Interviewer: What is the target?

Designer: A phage baseplate protein of bacterial origin, or possibly one domain of it. The site is a helical face with a neighbouring loop and strand.

Interviewer: Here is the target sequence: MQGMDRDTGKLLDDREHLLQSIQMILETPLGSRVMRPEFGSELFDLVDAPMNDATNLRIYAATHDALSKWEPRLRTLNVQVEDRKPGEIILIVKAIYQGEEVSIDGIRISRVARA

And the starting design, a 90-residue minibinder: PSLQEEADKVIEKFVEDIKNGNADVVQIKKFMKSLKDISKEDNELLDKLVKIAIKDVEFLNEEGEISEKEAKEIIKELKEAKEEIKKERQ

A model of the two together, with the target as the first chain:
Amino acid sequence: MQGMDRDTGKLLDDREHLLQSIQMILETPLGSRVMRPEFGSELFDLVDAPMNDATNLRIYAATHDALSKWEPRLRTLNVQVEDRKPGEIILIVKAIYQGEEVSIDGIRISRVARA
Amino acid sequence: PSLQEEADKVIEKFVEDIKNGNADVVQIKKFMKSLKDISKEDNELLDKLVKIAIKDVEFLNEEGEISEKEAKEIIKELKEAKEEIKKERQ
């Protein structure tokens, strides 16, 4: 299955770069980059918000907006809060990438200071 | 149902109306009234929800489901209705 392995290897490499891109976009507070202050997401404003219906919608909308702006290779389908702790949310993003449905989990948005 | 599920259903129905050729001015205004109700008084949330719908319209054009002319007209109507809602809220 050597041809399948080569094709699988390319897809895994592209998926790893995609994950890194998504994490970079969502885990960068707006205004935190000197050379590109508009890069990132508003998600950090929502990390400590009460987890209710309105907050979940705002999380979805903020995630979709950031990814649409900075990762145009994705079509975001859905965003779910997988887990939450004080100062931290963990997201799952479901999207279409290169015609295939992908699910990216473990996206950690954290205000937790270094111990 | 959650607000996110409600928003998803409203947008999904709107996309289906477009695909079936049913997205006239009346349906666009009905859709925008639904987004107005979902966003309450949050104009930033309204802006983002409208952006989601616009991306879906652009995607329908990219896939050949609607023409470029149809997509531009729908997007124009969405943006005009959004601005009208924002003016009403001031």

How do they meet?

Designer: The binder's first and third helices lie against the target's D53 to S68 and P72 to Q80. All structures here, and all judgments of whether a mutation helps binding, are computed rather than measured.

Interviewer: In the first round, does L45W+D56E weaken or strengthen the association?

Designer: It is predicted to weaken it greatly. Binder L45 packs against target L57 and R58, while binder D56 only grazes target R75. The variant has no reliable placement on the target. Tryptophan may be too bulky, but the two mutations cannot be separated.

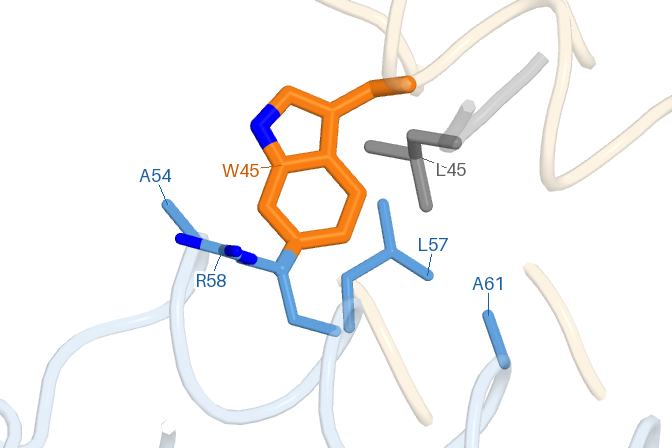
L45W near target A54, L57, R58 and A61, with the old side chain gray, the new one orange and target residues blue. The close-ups each come from a single predicted structure, whose polar contacts are dashed; a bond that most other predictions lack is treated as absent in the text.

Interviewer: Is L3Y expected to enhance or reduce affinity?

Designer: It is expected to reduce it sharply. Binder L3 rests on target D53, A54 and L57, with a backbone hydrogen bond to D53. With tyrosine, no convincing complex forms, perhaps because this patch cannot fit a larger ring with a polar tip.

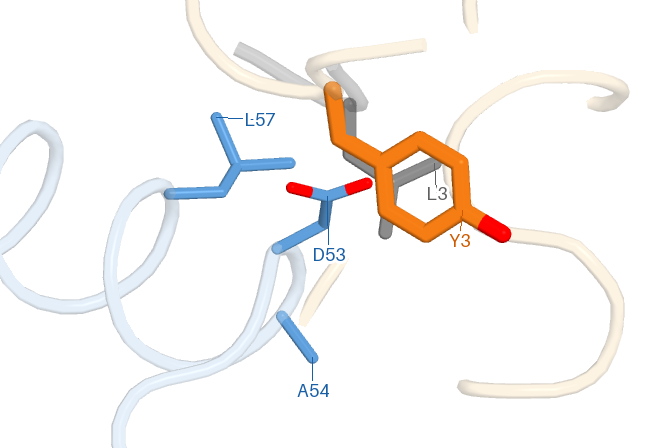
L3Y beside target D53, A54 and L57.

Interviewer: Describe how E12Q+D42R binds compared with the starting design.

Designer: More tightly, the prediction says, so it becomes the working design. Binder E12 has no stable contact, whereas Q12 hydrogen-bonds to target R75 and packs on target L77. Binder R42 trades a salt bridge with target R58 for a nearby like charge, which ordinarily repels.

Elsewhere, binder E44 gains packing on target R58, and binder D56 engages target H64 and R75. Binder L3 loses its hydrogen bond, and binder K48 loses target E42 and A62. The gain belongs to the pair.

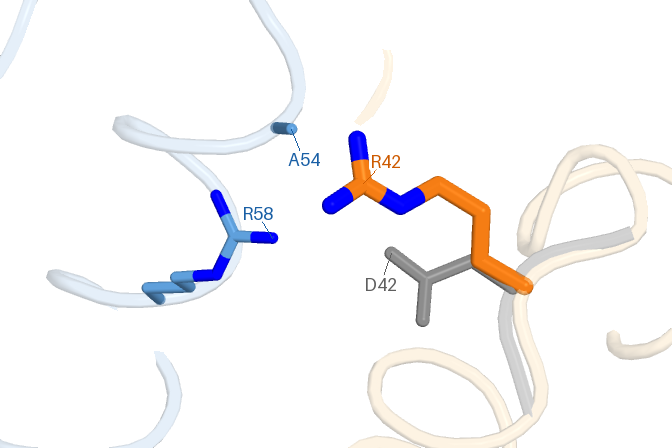
D42R near target A54 and R58, with the old binder overlaid on the new pose.

Interviewer: Does Q4W reduce affinity?

Designer: Yes, predicted affinity falls steeply. Binder Q4, in the first helix, packs on target Y60 and hydrogen-bonds to the backbone of target V79. Tryptophan leaves the binding arrangement uncertain, possibly by crowding the space between the target's helix and strand.

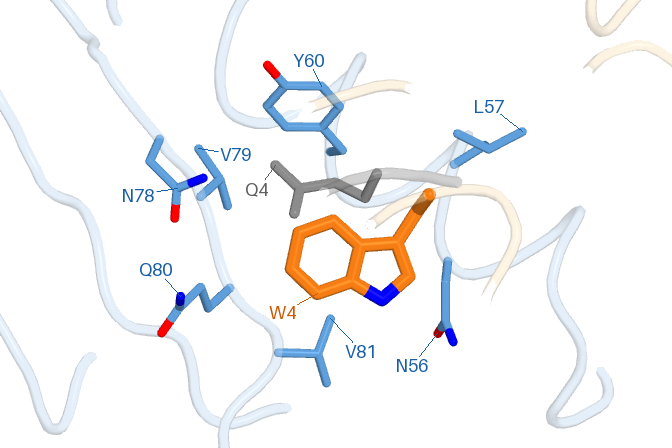
Q4W among target residues including N56, Y60 and V79.

Interviewer: Does Q12I do anything to binding at all?

Designer: Yes, it weakens modelled binding severely. Isoleucine cannot make the hydrogen bond from binder Q12 to target R75, and no dependable pose remains. Although target L77 is next door, I infer that hydrophobic packing alone is not enough here.

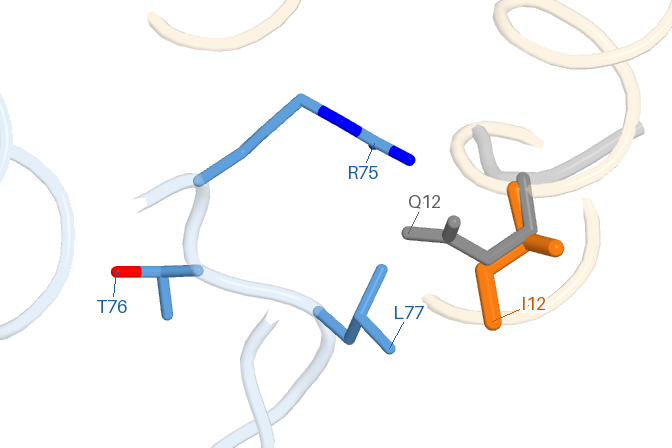
Q12I near target R75, T76 and L77, with the variant overlaid on the earlier pose.

Interviewer: True or false: with E5R, the binder no longer binds as well as the working design.

Designer: True, it is predicted to bind less well. Binder E5 just brushes target Q80, and R5 finds no lasting partner. Binder Q4 gains packing on target N56, but binder D56 loses its salt bridge and packing with target R75, and binder F59 loses target L74. The local contacts don't explain these distant shifts.

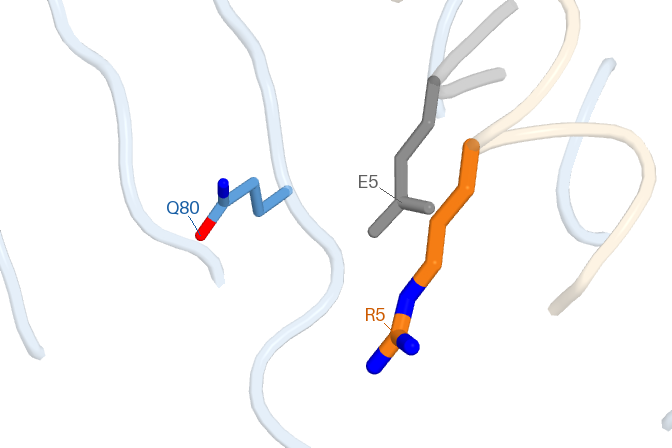
E5R beside target Q80.

Interviewer: Does L45N weaken or strengthen the association?

Designer: It weakens it markedly in the prediction. Binder L45, in the third helix, covers target L57 and part of R58, while asparagine yields no trustworthy complex. A short polar amide is probably a poor partner for that greasy patch.

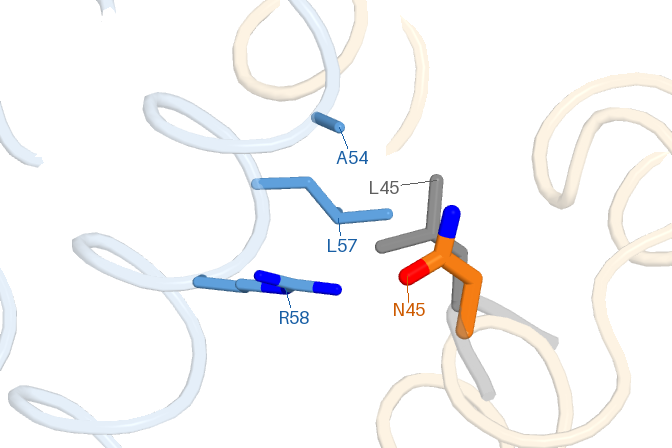
L45N near target A54, L57 and R58.

Interviewer: Is E44Q+D56Y expected to be enhancing or reducing?

Designer: Strongly reducing is the expectation. Binder E44 forms a salt bridge with target R58. Binder D56 forms one with target R75 and hydrogen-bonds to target H64. The variant removes both negative charges and has no clear docking position. Lost charge pairing is a plausible cause, though either mutation could dominate.

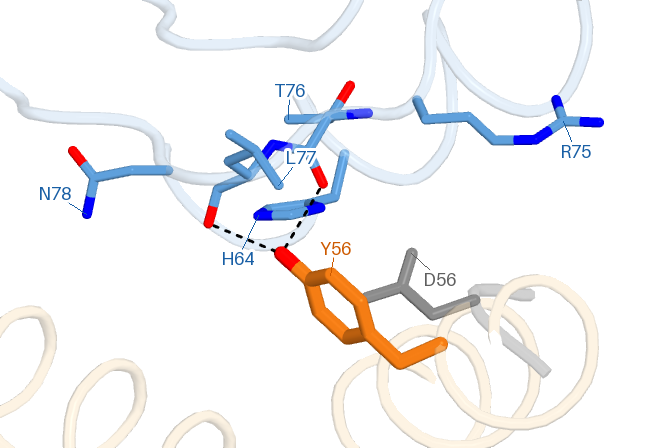
D56Y near target H64, R75 and L77.

Interviewer: How does K48W+I52V bind compared with the working design?

Designer: Far more weakly, as modelled. Binder K48 packs on target R58 and A61, but W48 keeps only A61. Binder I52 touches target Y60, A61 and H64, but the shorter valine keeps only H64. Binder E44 also loses its hold on target R58. Contact thins along the target helix, and neither mutation can be singled out.

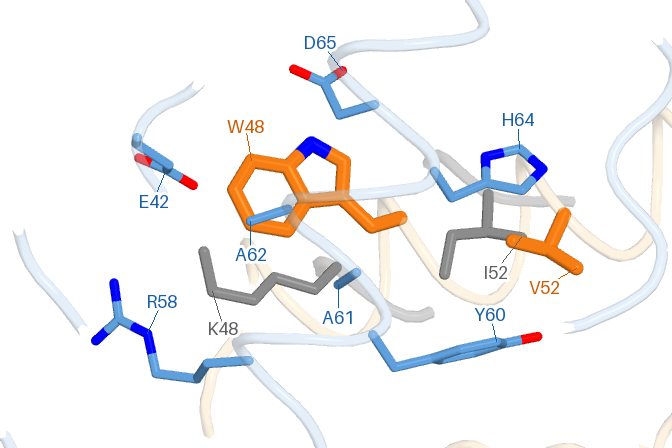
K48W+I52V near target residues including R58, Y60, A61 and H64.

Interviewer: Does Q4F reduce affinity?

Designer: Yes, computed affinity drops a long way. Binder Q4's contacts with target Y60 and V79 give way to an unsettled pose. Phenylalanine fares like tryptophan, suggesting little room for an aromatic ring.

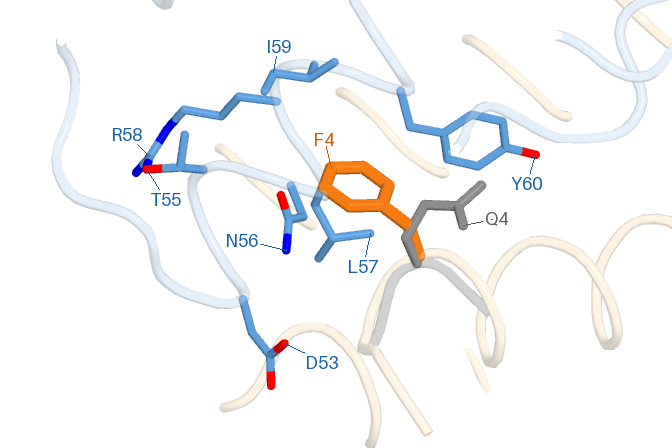
Q4F near target N56, L57 and Y60, with the variant overlaid on the earlier pose.

Interviewer: Does I52L do anything to binding?

Designer: Yes, it is predicted to weaken it drastically. Binder I52 nestles against target Y60, A61 and H64, yet leucine produces no credible complex. The two are the same size and branch at different carbons, so shape seems to matter.

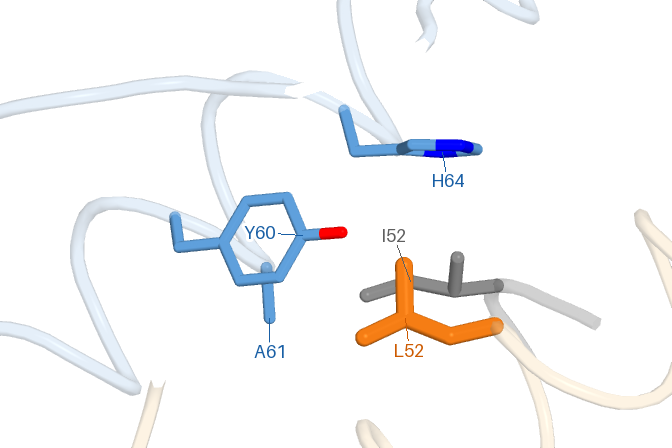
I52L beside target Y60, A61 and H64.

Interviewer: True or false: with E62R, the binder no longer binds as well as the working design.

Designer: False. Predicted binding is much better, and this becomes the working design. Binder E62, in the third helix, has no steady partner, while R62 hydrogen-bonds to the backbone of target P72. Arginine can donate to a backbone carbonyl, as glutamate cannot, which probably anchors the binder to this loop. Binder D8 loses its packing on target N78.

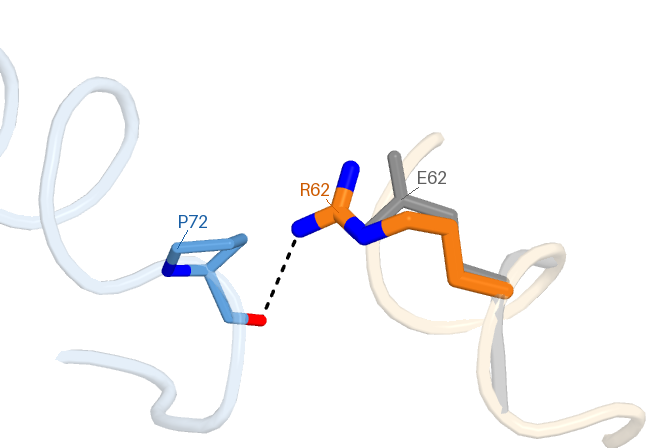
E62R beside target P72.

Interviewer: Does Q4A weaken or strengthen the association?

Designer: Neither, by the prediction, so Q4 stays. Binder Q4 packs on target N56 and Y60 and bonds to the V79 backbone. Alanine touches only target N56 and L57, while binder D8 regains packing on target N78. The hydrogen bond looks dispensable, which points to bulk as the trouble with the aromatics.

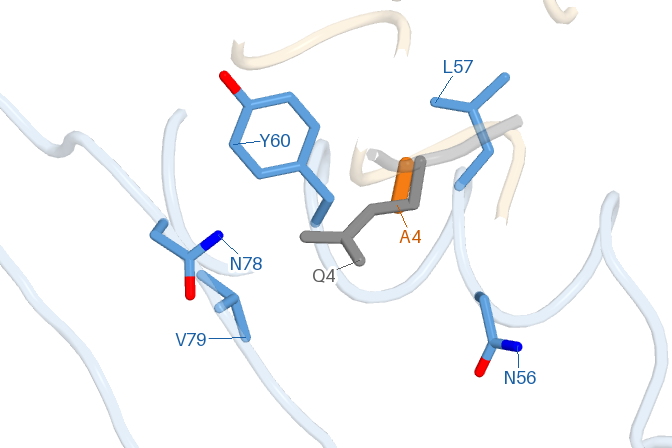
Q4A near target N56, L57, Y60, N78 and V79.

Interviewer: Is I52M+R62K expected to enhance or reduce affinity?

Designer: It is expected to do neither, and the working design is unchanged. Binder M52 keeps the packing on target Y60, A61 and H64, and binder K62 keeps the bond to the target's P72 backbone. Flexible methionine may adapt where leucine cannot, and lysine is also a long donor.

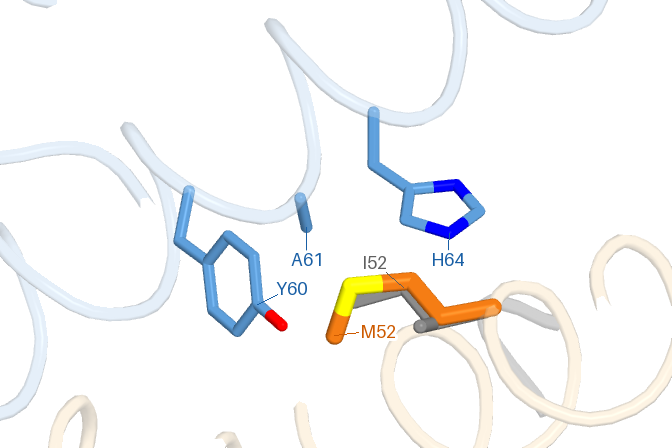
I52M beside target Y60, A61 and H64.

Interviewer: Describe how F59S binds compared with the working design.

Designer: It is predicted to bind much more weakly. Binder F59 spreads across target R73, L74 and R75, whereas serine reaches only R75. The ring apparently supplies a broad surface that this loop needs.

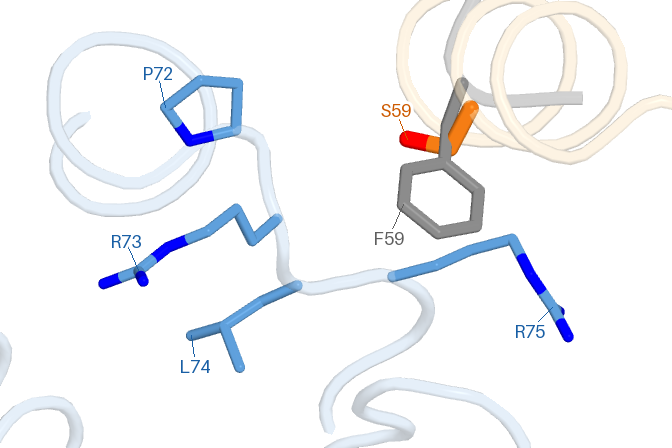
F59S near target P72, R73, L74 and R75.

Interviewer: Does D8S reduce affinity?

Designer: No, predicted affinity rises, and S8 is carried forward. Binder D8, in the first helix, hydrogen-bonds to target N78, while S8 bonds to the backbone of target L77. A small, uncharged hydroxyl may fit the strand's edge better than a carboxylate.

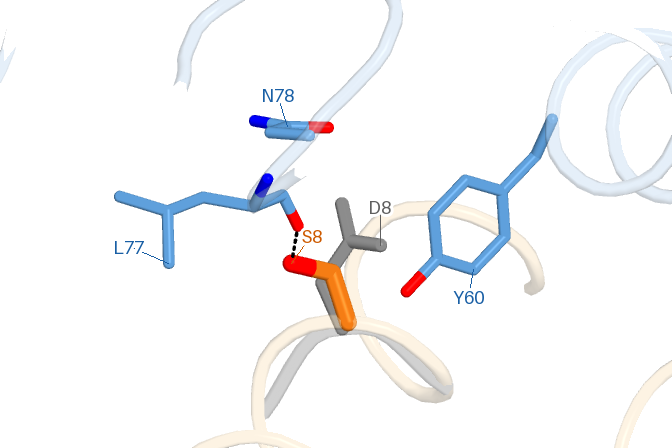
D8S near target Y60, L77 and N78.

Interviewer: Which design is best overall?

Designer: The one carrying D8S+E12Q+D42R+E62R, predicted with a confident interface and ranked far above the start. Its sequence is: PSLQEEASKVIQKFVEDIKNGNADVVQIKKFMKSLKDISKERNELLDKLVKIAIKDVEFLNREGEISEKEAKEIIKELKEAKEEIKKERQ

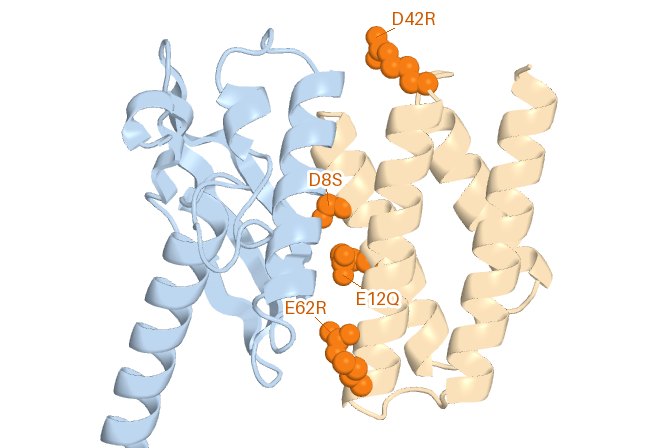
The final complex, with the target pale blue, the binder pale orange and side chains that differ from the start as orange spheres.

Interviewer: What does this target want from a binder?

Designer: The predictions favor a closely fitted hydrophobic centre: binder L3 and L45 on target L57, isoleucine or perhaps methionine at 52 against target Y60, A61 and H64, and binder F59 across target R73 to R75.

Around it, they favor polar partners: binder S8 and Q12 beside target L77, and arginine or perhaps lysine at 62 for the target's P72 backbone. Binder E44, facing target R58, and binder D56, facing target H64 and R75, look worth keeping, though they are only changed alongside other residues. Binder position 4 accepts glutamine or alanine.

They disfavor, on the binder, tyrosine at 3, large aromatics at 4, arginine at 5, isoleucine at 12, asparagine at 45, leucine at 52 and serine at 59.